Scientist: The surface this antibody Fv covers on a phage head-tail adaptor takes in several strands, a short helix and nearby loops.

The target sequence is: MPGEITLIEQINDTETEETTIFCEVDSITQSEFEAAGQKDIKPSYKFTVWSFEYNDQTEVEYCGQRLTIYRTYQRPNEERIELYAEKRLGRR

The starting antibody is: VH: QVQLVQSGAEVKKPGASVKVSCKAFGYTFTSYAIHWVRQAPGQGLEWVGWINPYKGKSNYAQKFQGRVTMTRDTSISTAYMELSRLRSDDTAVYYCARRTMSSGGFGIWGQGTMVTVSS VL: DIQMTQSPSSVSASVGDRVTIACRASESISFYLNWYQQRPGKAPQLLIYAADKLHSGVPSRFSGSGSGTDFTLTINSLQPEDFATYYCQQEESLPLTFGGGTKLEIK

The predicted pose of the binder on its target:
């Protein structure tokens, strides 16, 4: 489904650069839950964006949630890239 | 406010090259790709290619491959499109465009640069 | 490349009319379709993105519909400022491609 995300780049200790872009959004919590088999399963999303709009940021905000991009994937000969992001849930 | 301002009209002979500039205002230039779209007189719109200003990476429509080069100068927030070996059918208005912040499509356009190629 | 076919190529209408413009993609483009308005001598202006989403500042008399290969732009209660050329554009894959345009003229 269509959506928007804000990509977050840490410039230095106190400054960030934020870039809001259009994307396709998919939830992947079902597959993550089955694969992990653990109590601390985090909500996961796949954001599909143009590779020319992605500059290797590791943090993203979606619908008020701060997420960490833990994987990217780009199919051969495609200019769209998939960003896999999850909310950090501490392990204690 | 976000704005793209292009260089002025050019008249060229066949076989020459043209370099069109596109200066960005009101946003972080390196955060958004710049696309180039042309329109021949009385005709529709044709995508030429794009550049990522942060990485300097470009992609061109196949019909322009080998004749177009897209570059940028981040110190002056300016993108460039250079088209070589010009032909009469390259006569067109050349636009630079950027996607809107949170929507698909091109919500921000330069004013256009007329390039006329004639003998 | 994905071809975008618009119909009709031109239409004559009166102020207050309802106008419908069709756009067909040569293969599925999901929701990756945009609509633009271009007035003579001006750059195109975005109207609709993601097939049916109204761009900021666009009057609500404009609407888009469709998915996959068949898309429609509708203008309800045509106004004098709506006489322009309209283009659809796909952004599912590169190269980005536009329809041939539909010129809307005053009757």
């Amino acid at each position: 489904m269509p959506g928007e995300i804000t990509l977050i780049e840490q410039i230095n200790d106190t400054e960030t650069e934020e870039t809001t872009i259009f994307c396709e959004v998919d939830s992947i919590t079902q597959s993550e839950f089955e694969a992990a088999g653990q109590k601390d399963i985090k909500p996961s999303y796949k954001f599909t964006v143009w590779s020319f709009e992605y500059n290797d940021q590791t943090e993203v905000e979606y619908c008020g949630q701060r997420l960490t991009i833990y994987r990217t994937y780009q199919r051969p000969n495609e200019e769209r890239i998939e960003l896999y992001a999850e909310k950090r849930l501490g392990r204690r | 406010q976000v704005q793209l301002v292009q260089s002025g009209a050019e008249v060229k002979k066949p076989g020459a090259s043209v370099k069109v500039s596109c200066k960005a205002f009101g946003y972080t230039f390196t955060s958004y790709a710049i696309h180039w779209v042309r329109q021949a007189p009385g005709q529709g719109l044709e995508w030429v290619g794009w550049i990522n200003p942060y990485k300097g990476k470009s992609n061109y429509a196949q019909k322009f491959q080998g004749r177009v080069t897209m570059t940028r100068d981040t110190s002056i927030s300016t993108a460039y499109m250079e088209l070589s070996r010009l032909r009469s059918d390259d006569t067109a208005v050349y636009y630079c465009a950027r996607r809107t912040m949170s929507s698909g499509g091109f919500g921000i356009w330069g004013q256009g640069t007329m390039v006329t190629v004639s003998s | 490349d994905i071809q975008m076919t618009q119909s009709p190529s031109s239409v004559s209408a009166s102020v207050g009319d309802r106008v419908t413009i069709a756009c067909r993609a040569s293969e599925s483009i999901s929701f990756y379709l945009n609509w633009y308005q271009q007035r003579p001598g001006k750059a195109p202006q975005l109207l609709i993105y993601a097939a049916d989403k109204l761009h900021s500042g666009v009057p609500s008399r404009f609407s888009g519909s469709g998915s996959g290969t068949d898309f429609t732009l509708t203008i309800n209660s045509l106004q004098p400022e709506d006489f322009a050329t309209y283009y659809c554009q796909q952004e599912e894959s590169l190269p980005l491609t536009f329809g041939g345009g539909t010129k809307l003229e005053i009757k």

Colleague: Numbering runs sequentially along each chain, with no antibody scheme applied. VH lies across the target strand bearing Glu17 and Thr19, the helix at Phe52 and the loop through Asp56. VL covers target Pro2, Phe22, Trp50 and Arg80. All structures and binding effects here are computed, and would need experiments to confirm them.

Scientist: VL Glu91 in CDR-L3 hydrogen-bonds to target Trp50, and meets target Arg80 through a salt bridge and a backbone hydrogen bond. Any binding penalty from E91L?

Colleague: Yes, a predicted penalty. Leucine keeps the backbone bond and rests against target Phe22, but loses both polar side-chain interactions. The added hydrophobic contact apparently doesn't repay that loss in this design, so the start remains the parent.

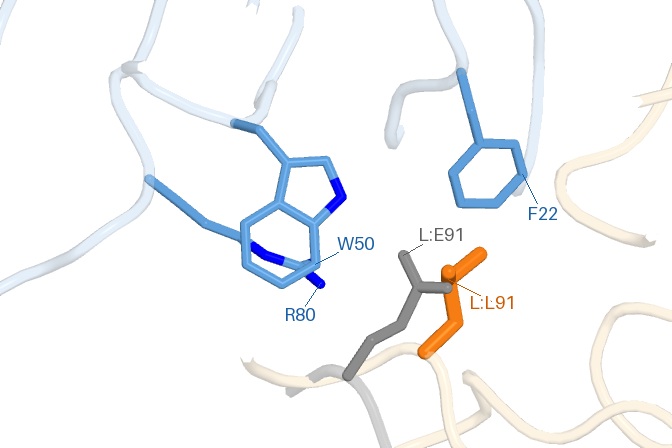
VL E91L beside target Phe22, Trp50 and Arg80, with the old side chain gray, the new one orange and target residues blue. The close-ups each come from a single predicted structure, whose polar contacts are dashed; some don't hold up in repeat predictions, and the text doesn't count them.

Scientist: VH Met101 in CDR-H3 only grazes target Thr20. Does M101A weaken or strengthen the association?

Colleague: It strengthens it in the predictions. Ala101 settles against target Thr20 and forms a backbone-to-backbone hydrogen bond with target Ile21. Removing a long side chain probably lets the loop approach the strand. This mutant becomes the parent.

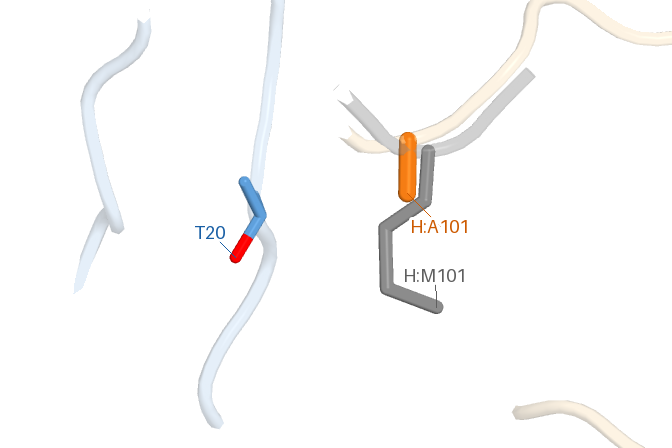
VH M101A beside target Thr20.

Scientist: VL Leu96 in CDR-L3 lies against target Trp50. Can L96F be regarded as beneficial for engaging the target?

Colleague: Yes, it is predicted to be beneficial. Phe96 reaches both Trp50 and Phe52 of the target, and VH Arg99 also gains contact with that Phe52, although VL Phe31 leaves target Phe22. The larger ring likely fills this aromatic patch better. The parent now carries VH M101A and VL L96F.

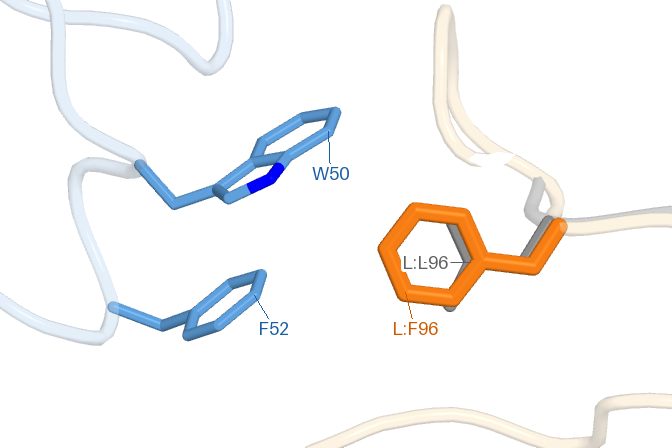
VL L96F beside target Trp50 and Phe52.

Scientist: In this parent, VH Tyr32 in CDR-H1 touches target Thr19 and hydrogen-bonds to the Thr20 backbone, while VL Glu91 shows only its backbone bond to target Arg80. Any penalty from VH Y32R + VL E91A?

Colleague: None is predicted, and no bonus either. Arginine reproduces the tyrosine's contacts, while alanine only brushes target Trp50 and Arg80. VH Lys55 gains contact with target Asn55, but VH Ser31 loses its bond to target Thr19, and VL Tyr49 leaves target Phe22. The mutations could each be neutral or could offset one another. Neither is kept.

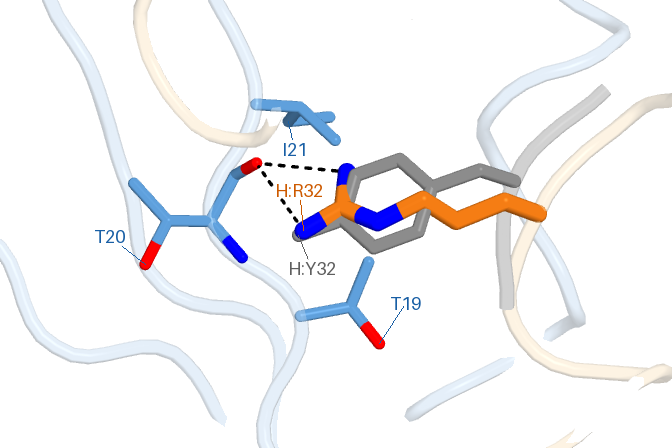
VH Y32R beside target Thr19, Thr20 and Ile21.

Scientist: VL Phe31 in CDR-L1 covers target Met1 and Pro2, and VL Glu91 has that backbone bond to target Arg80. Does VL F31I + E91A weaken or strengthen binding?

Colleague: It greatly weakens predicted binding. Ile31 holds only Pro2, and Ala91 again makes little contact. Across the interface, VH Thr28 loses target Glu17, and VH Ser31 its bond to target Thr19. Since E91A is tolerated in the previous pair, the lost ring is a plausible cause, but neither mutation is isolated.

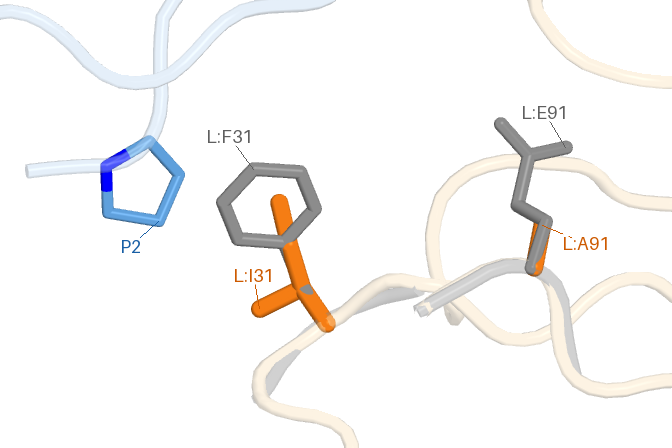
VL F31I + E91A with target Pro2, the old binder laid onto the new pose.

Scientist: VL Leu94 in CDR-L3 sits against target Trp50 and Glu79. Is L94H beneficial?

Colleague: No, it is computed to be strongly detrimental. Histidine touches the same two residues, VL Phe31 regains target Phe22, and VH Tyr32 loses its bond to the target's Thr20 backbone. Those changes hardly explain so large a drop. Perhaps a polar ring is costly to bury where leucine fits.

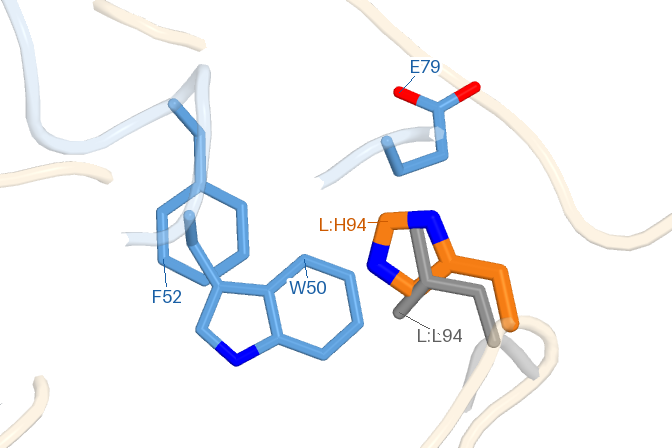
VL L94H beside target Trp50, Phe52 and Glu79.

Scientist: VH Gly104 in CDR-H3 has only a glancing contact with target Phe22. Any binding penalty from G104K?

Colleague: Yes, a penalty is predicted, despite several new contacts. Lysine lies along target Phe22 and Glu4, forming a salt bridge with the latter, and VH Ser103 reaches target Ile21 and Glu53. However, VH Ser31 loses target Thr19, and VH Tyr32 its bond to target Thr20. Accommodating lysine seems to shift CDR-H1 on the strand.

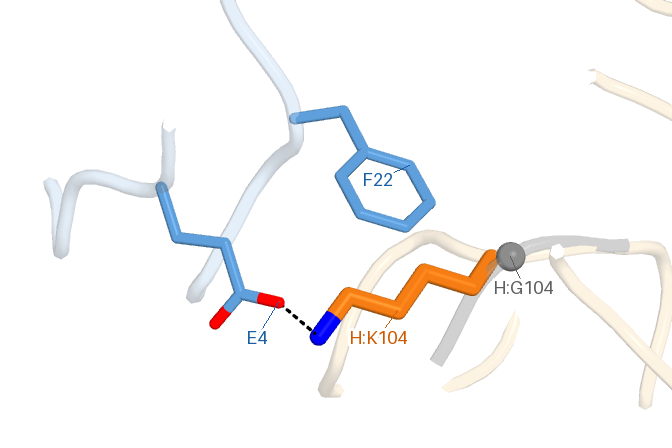
VH G104K beside target Glu4 and Phe22, the old binder laid onto the new pose.

Scientist: VH Lys55 in CDR-H2 hydrogen-bonds to the backbone of target Tyr54 and forms a salt bridge with target Asp56. Does K55N weaken or strengthen the association?

Colleague: It does neither, as modelled. Asparagine gives up both interactions and merely skims target Asn55, and VH Asn52 loses its bond to target Phe52. Gains elsewhere may compensate, including a hydrogen bond from VH Tyr54 to target Glu9. The parent keeps lysine.

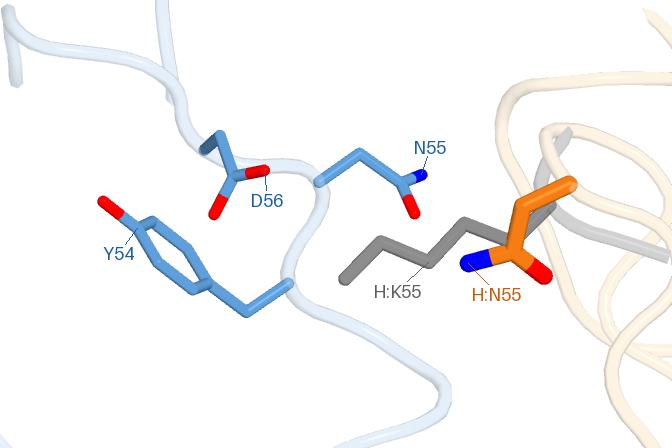
VH K55N beside target Tyr54, Asn55 and Asp56.

Scientist: VH Ser103 in CDR-H3 scarcely meets target Phe22. Can S103L be regarded as beneficial?

Colleague: No, it is highly detrimental to predicted binding. Leucine makes only marginal contact with target Glu4 and Phe22. VH Ser102 gains target Thr20, but VH Ser31 loses target Thr19, and VH Tyr32 its bond to the Thr20 backbone. The extra bulk probably disturbs how the neighbouring loops sit.

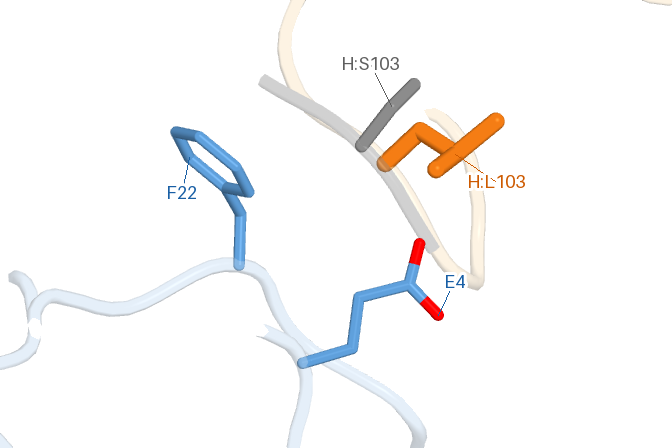
VH S103L beside target Glu4 and Phe22.

Scientist: Back at VH Lys55, with its bonds to target Tyr54 and Asp56, is there any penalty from K55R?

Colleague: None is expected, nor any bonus. Arginine preserves the Asp56 salt bridge and drops the hydrogen bond to the Tyr54 backbone. Together with K55N, that suggests lysine's particular contacts are dispensable. The parent is unchanged.

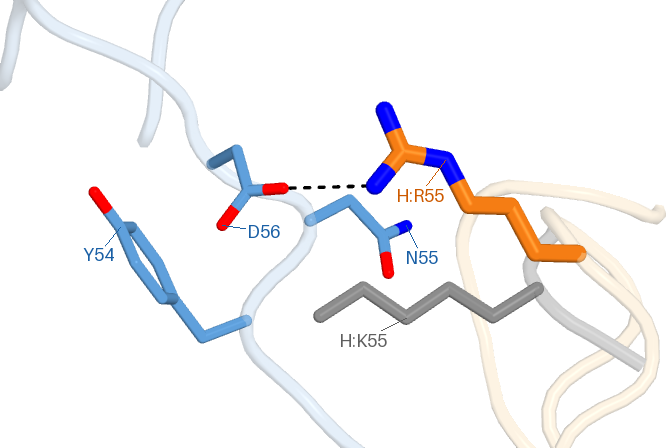
VH K55R beside target Tyr54, Asn55 and Asp56.

Scientist: Given VH Ser103's faint contact with target Phe22, does S103I weaken or strengthen binding?

Colleague: It weakens it sharply in the predictions. Isoleucine makes no more of Phe22 than serine does, and VH Tyr32 again loses its bond to target Thr20. This looks like added volume with no useful place to go.

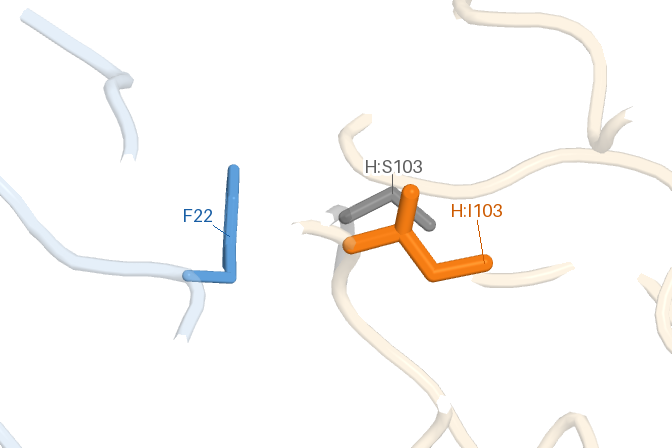
VH S103I beside target Phe22.

Scientist: VL Lys53 in CDR-L2 rests on target Pro2. Does K53F count as beneficial?

Colleague: No, it is predicted to be inconsequential, and isn't kept. Phenylalanine rests on the same proline and adds nothing else. Either a ring or lysine's hydrocarbon stretch can apparently supply that contact.

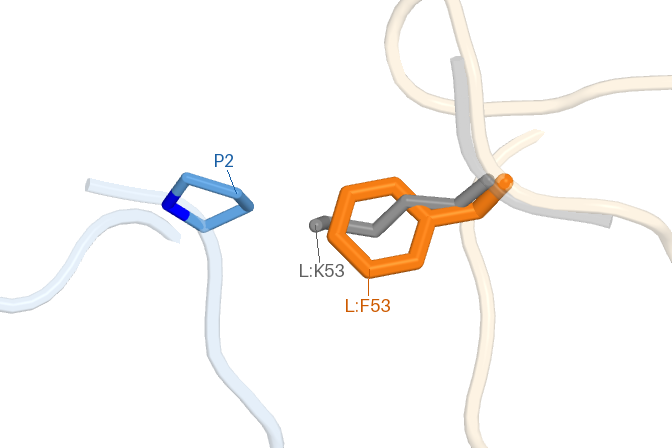
VL K53F beside target Pro2.

Scientist: VH S103V puts valine where serine just grazes target Phe22. Any binding penalty?

Colleague: Yes, a computed penalty, though smaller than with leucine or isoleucine. Valine also just grazes Phe22. VH Asn59 loses a hydrogen bond to target Glu79, while VH Ser31 gains one to target Glu17. The bond from VH Tyr32 to the strand survives, which may be why this smaller side chain costs less.

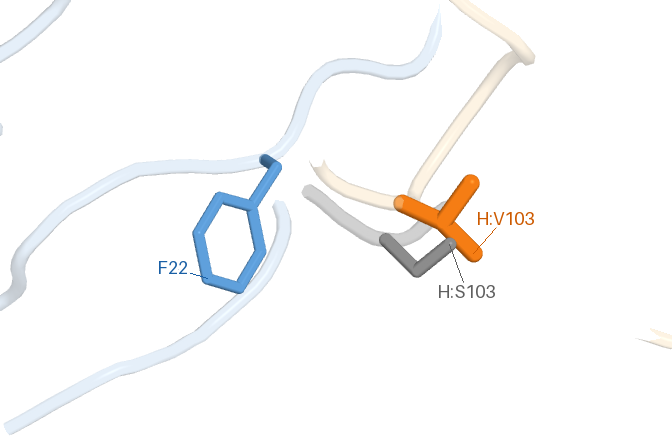
VH S103V beside target Phe22.

Scientist: VH Asn52 in CDR-H2 hydrogen-bonds to target Asn55 and the backbone of target Phe52. Does N52D weaken or strengthen the association?

Colleague: It weakens the modelled association. Both bonds disappear, as does the salt bridge from VH Lys55 to target Asp56, and a few gains elsewhere don't make up for it. Aspartate's side chain cannot donate hydrogen bonds as the amide does, and its charge is probably unwelcome near target Glu53 and Asp56.

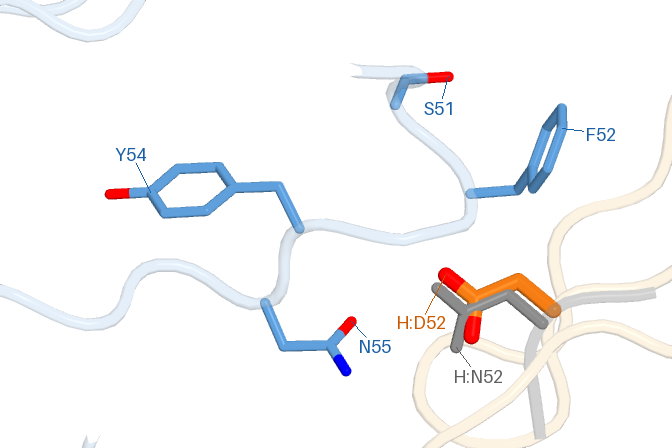
VH N52D beside target Ser51, Phe52, Tyr54 and Asn55.

Scientist: VH Trp50, also in CDR-H2, presses against target Phe52. Can W50M be regarded as beneficial?

Colleague: No, the prediction is that it's detrimental. Methionine still touches target Phe52 and VL Leu94 joins it, but VH Arg99 and VL Phe96 both lose that ring. The broad, rigid tryptophan may hold this cluster in shape better than a flexible chain can.

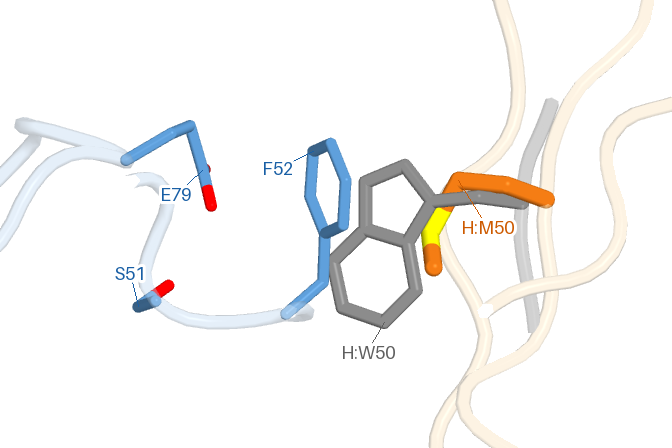
VH W50M beside target Ser51, Phe52 and Glu79.

Scientist: VH S103F places a ring where serine hardly reaches target Phe22. Any penalty from that?

Colleague: Yes, a large predicted one. Phenylalanine leans on target Glu4, and VL Tyr32 gains target Phe22. As with leucine, though, VH Ser31 loses target Thr19, and VH Tyr32 its bond to target Thr20. The new packing seems to come at the expense of CDR-H1.

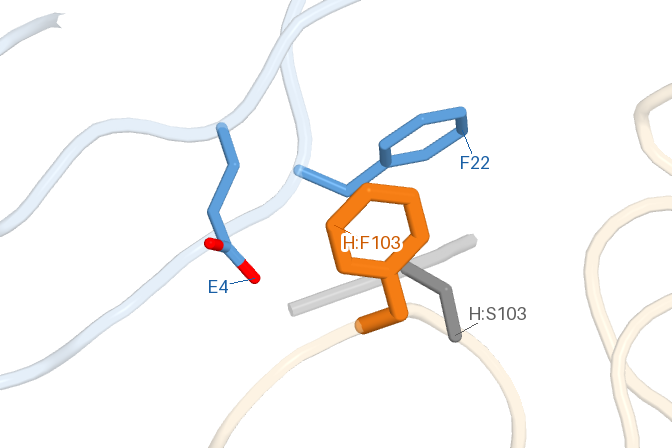
VH S103F beside target Glu4 and Phe22.

Scientist: In CDR-H3, VH Thr100 has no consistent target contact, and VH Ser102 touches target Glu4. Does T100G + S102G weaken or strengthen binding?

Colleague: It strengthens predicted binding, and this mutant becomes the parent. Gly100 lightly brushes target Thr20, and Gly102 trades the Glu4 contact for a backbone-to-backbone hydrogen bond with Thr20. VL Phe31 and Tyr32 regain target Phe22, and VL Glu91 its bond to target Trp50. Glycine's flexibility may help the loop lie along the strand, though neither mutation can be credited alone.

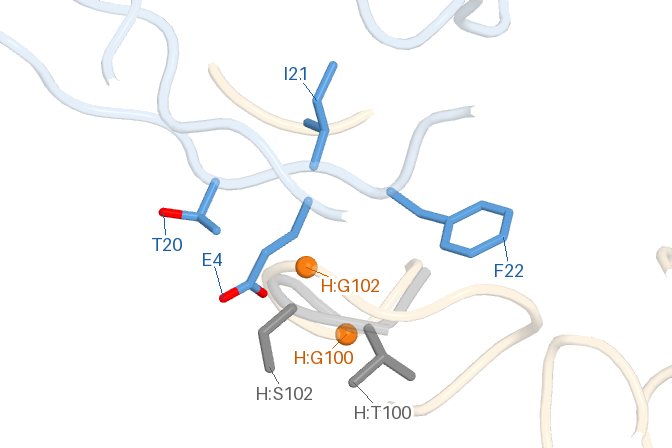
VH T100G + S102G beside target Glu4, Thr20, Ile21 and Phe22.

Scientist: Which design comes out best overall?

Colleague: The one with VH T100G + M101A + S102G and VL L96F. It is predicted to bind far better than the start, and its interface is modelled with confidence.

Its sequence is: VH: QVQLVQSGAEVKKPGASVKVSCKAFGYTFTSYAIHWVRQAPGQGLEWVGWINPYKGKSNYAQKFQGRVTMTRDTSISTAYMELSRLRSDDTAVYYCARRGAGSGGFGIWGQGTMVTVSS VL: DIQMTQSPSSVSASVGDRVTIACRASESISFYLNWYQQRPGKAPQLLIYAADKLHSGVPSRFSGSGSGTDFTLTINSLQPEDFATYYCQQEESLPFTFGGGTKLEIK

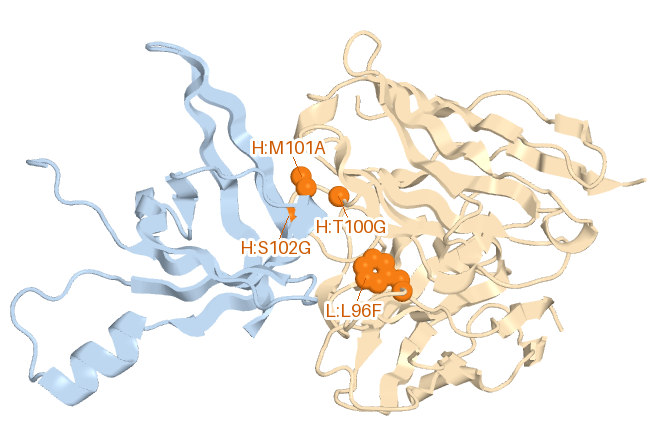
The whole final complex, with the target pale blue, the binder pale orange and side chains that differ from the start as orange spheres.

Scientist: So what does this target want from a binder?

Colleague: The predictions favor small residues at VH 100 to 104, so that the CDR-H3 backbone can pair with target Thr20 and Ile21 while VH Ser31 and Tyr32 hold the same strand. They favor aromatic rings at VH 50 and VL 96 against the target's Trp50 and Phe52 patch, with leucine at VL 94 alongside. They also prefer an amide at VH 52, glutamate over leucine at VL 91 and, less certainly, phenylalanine at VL 31. VH 55 and VL 53 tolerate the replacements tried.

What they disfavor is bulk at VH 103, lysine at VH 104, a negative charge at VH 52, methionine at VH 50 and histidine at VL 94. A new side-chain contact in CDR-H3 looks like a poor trade when it loosens CDR-H1 from the target strand.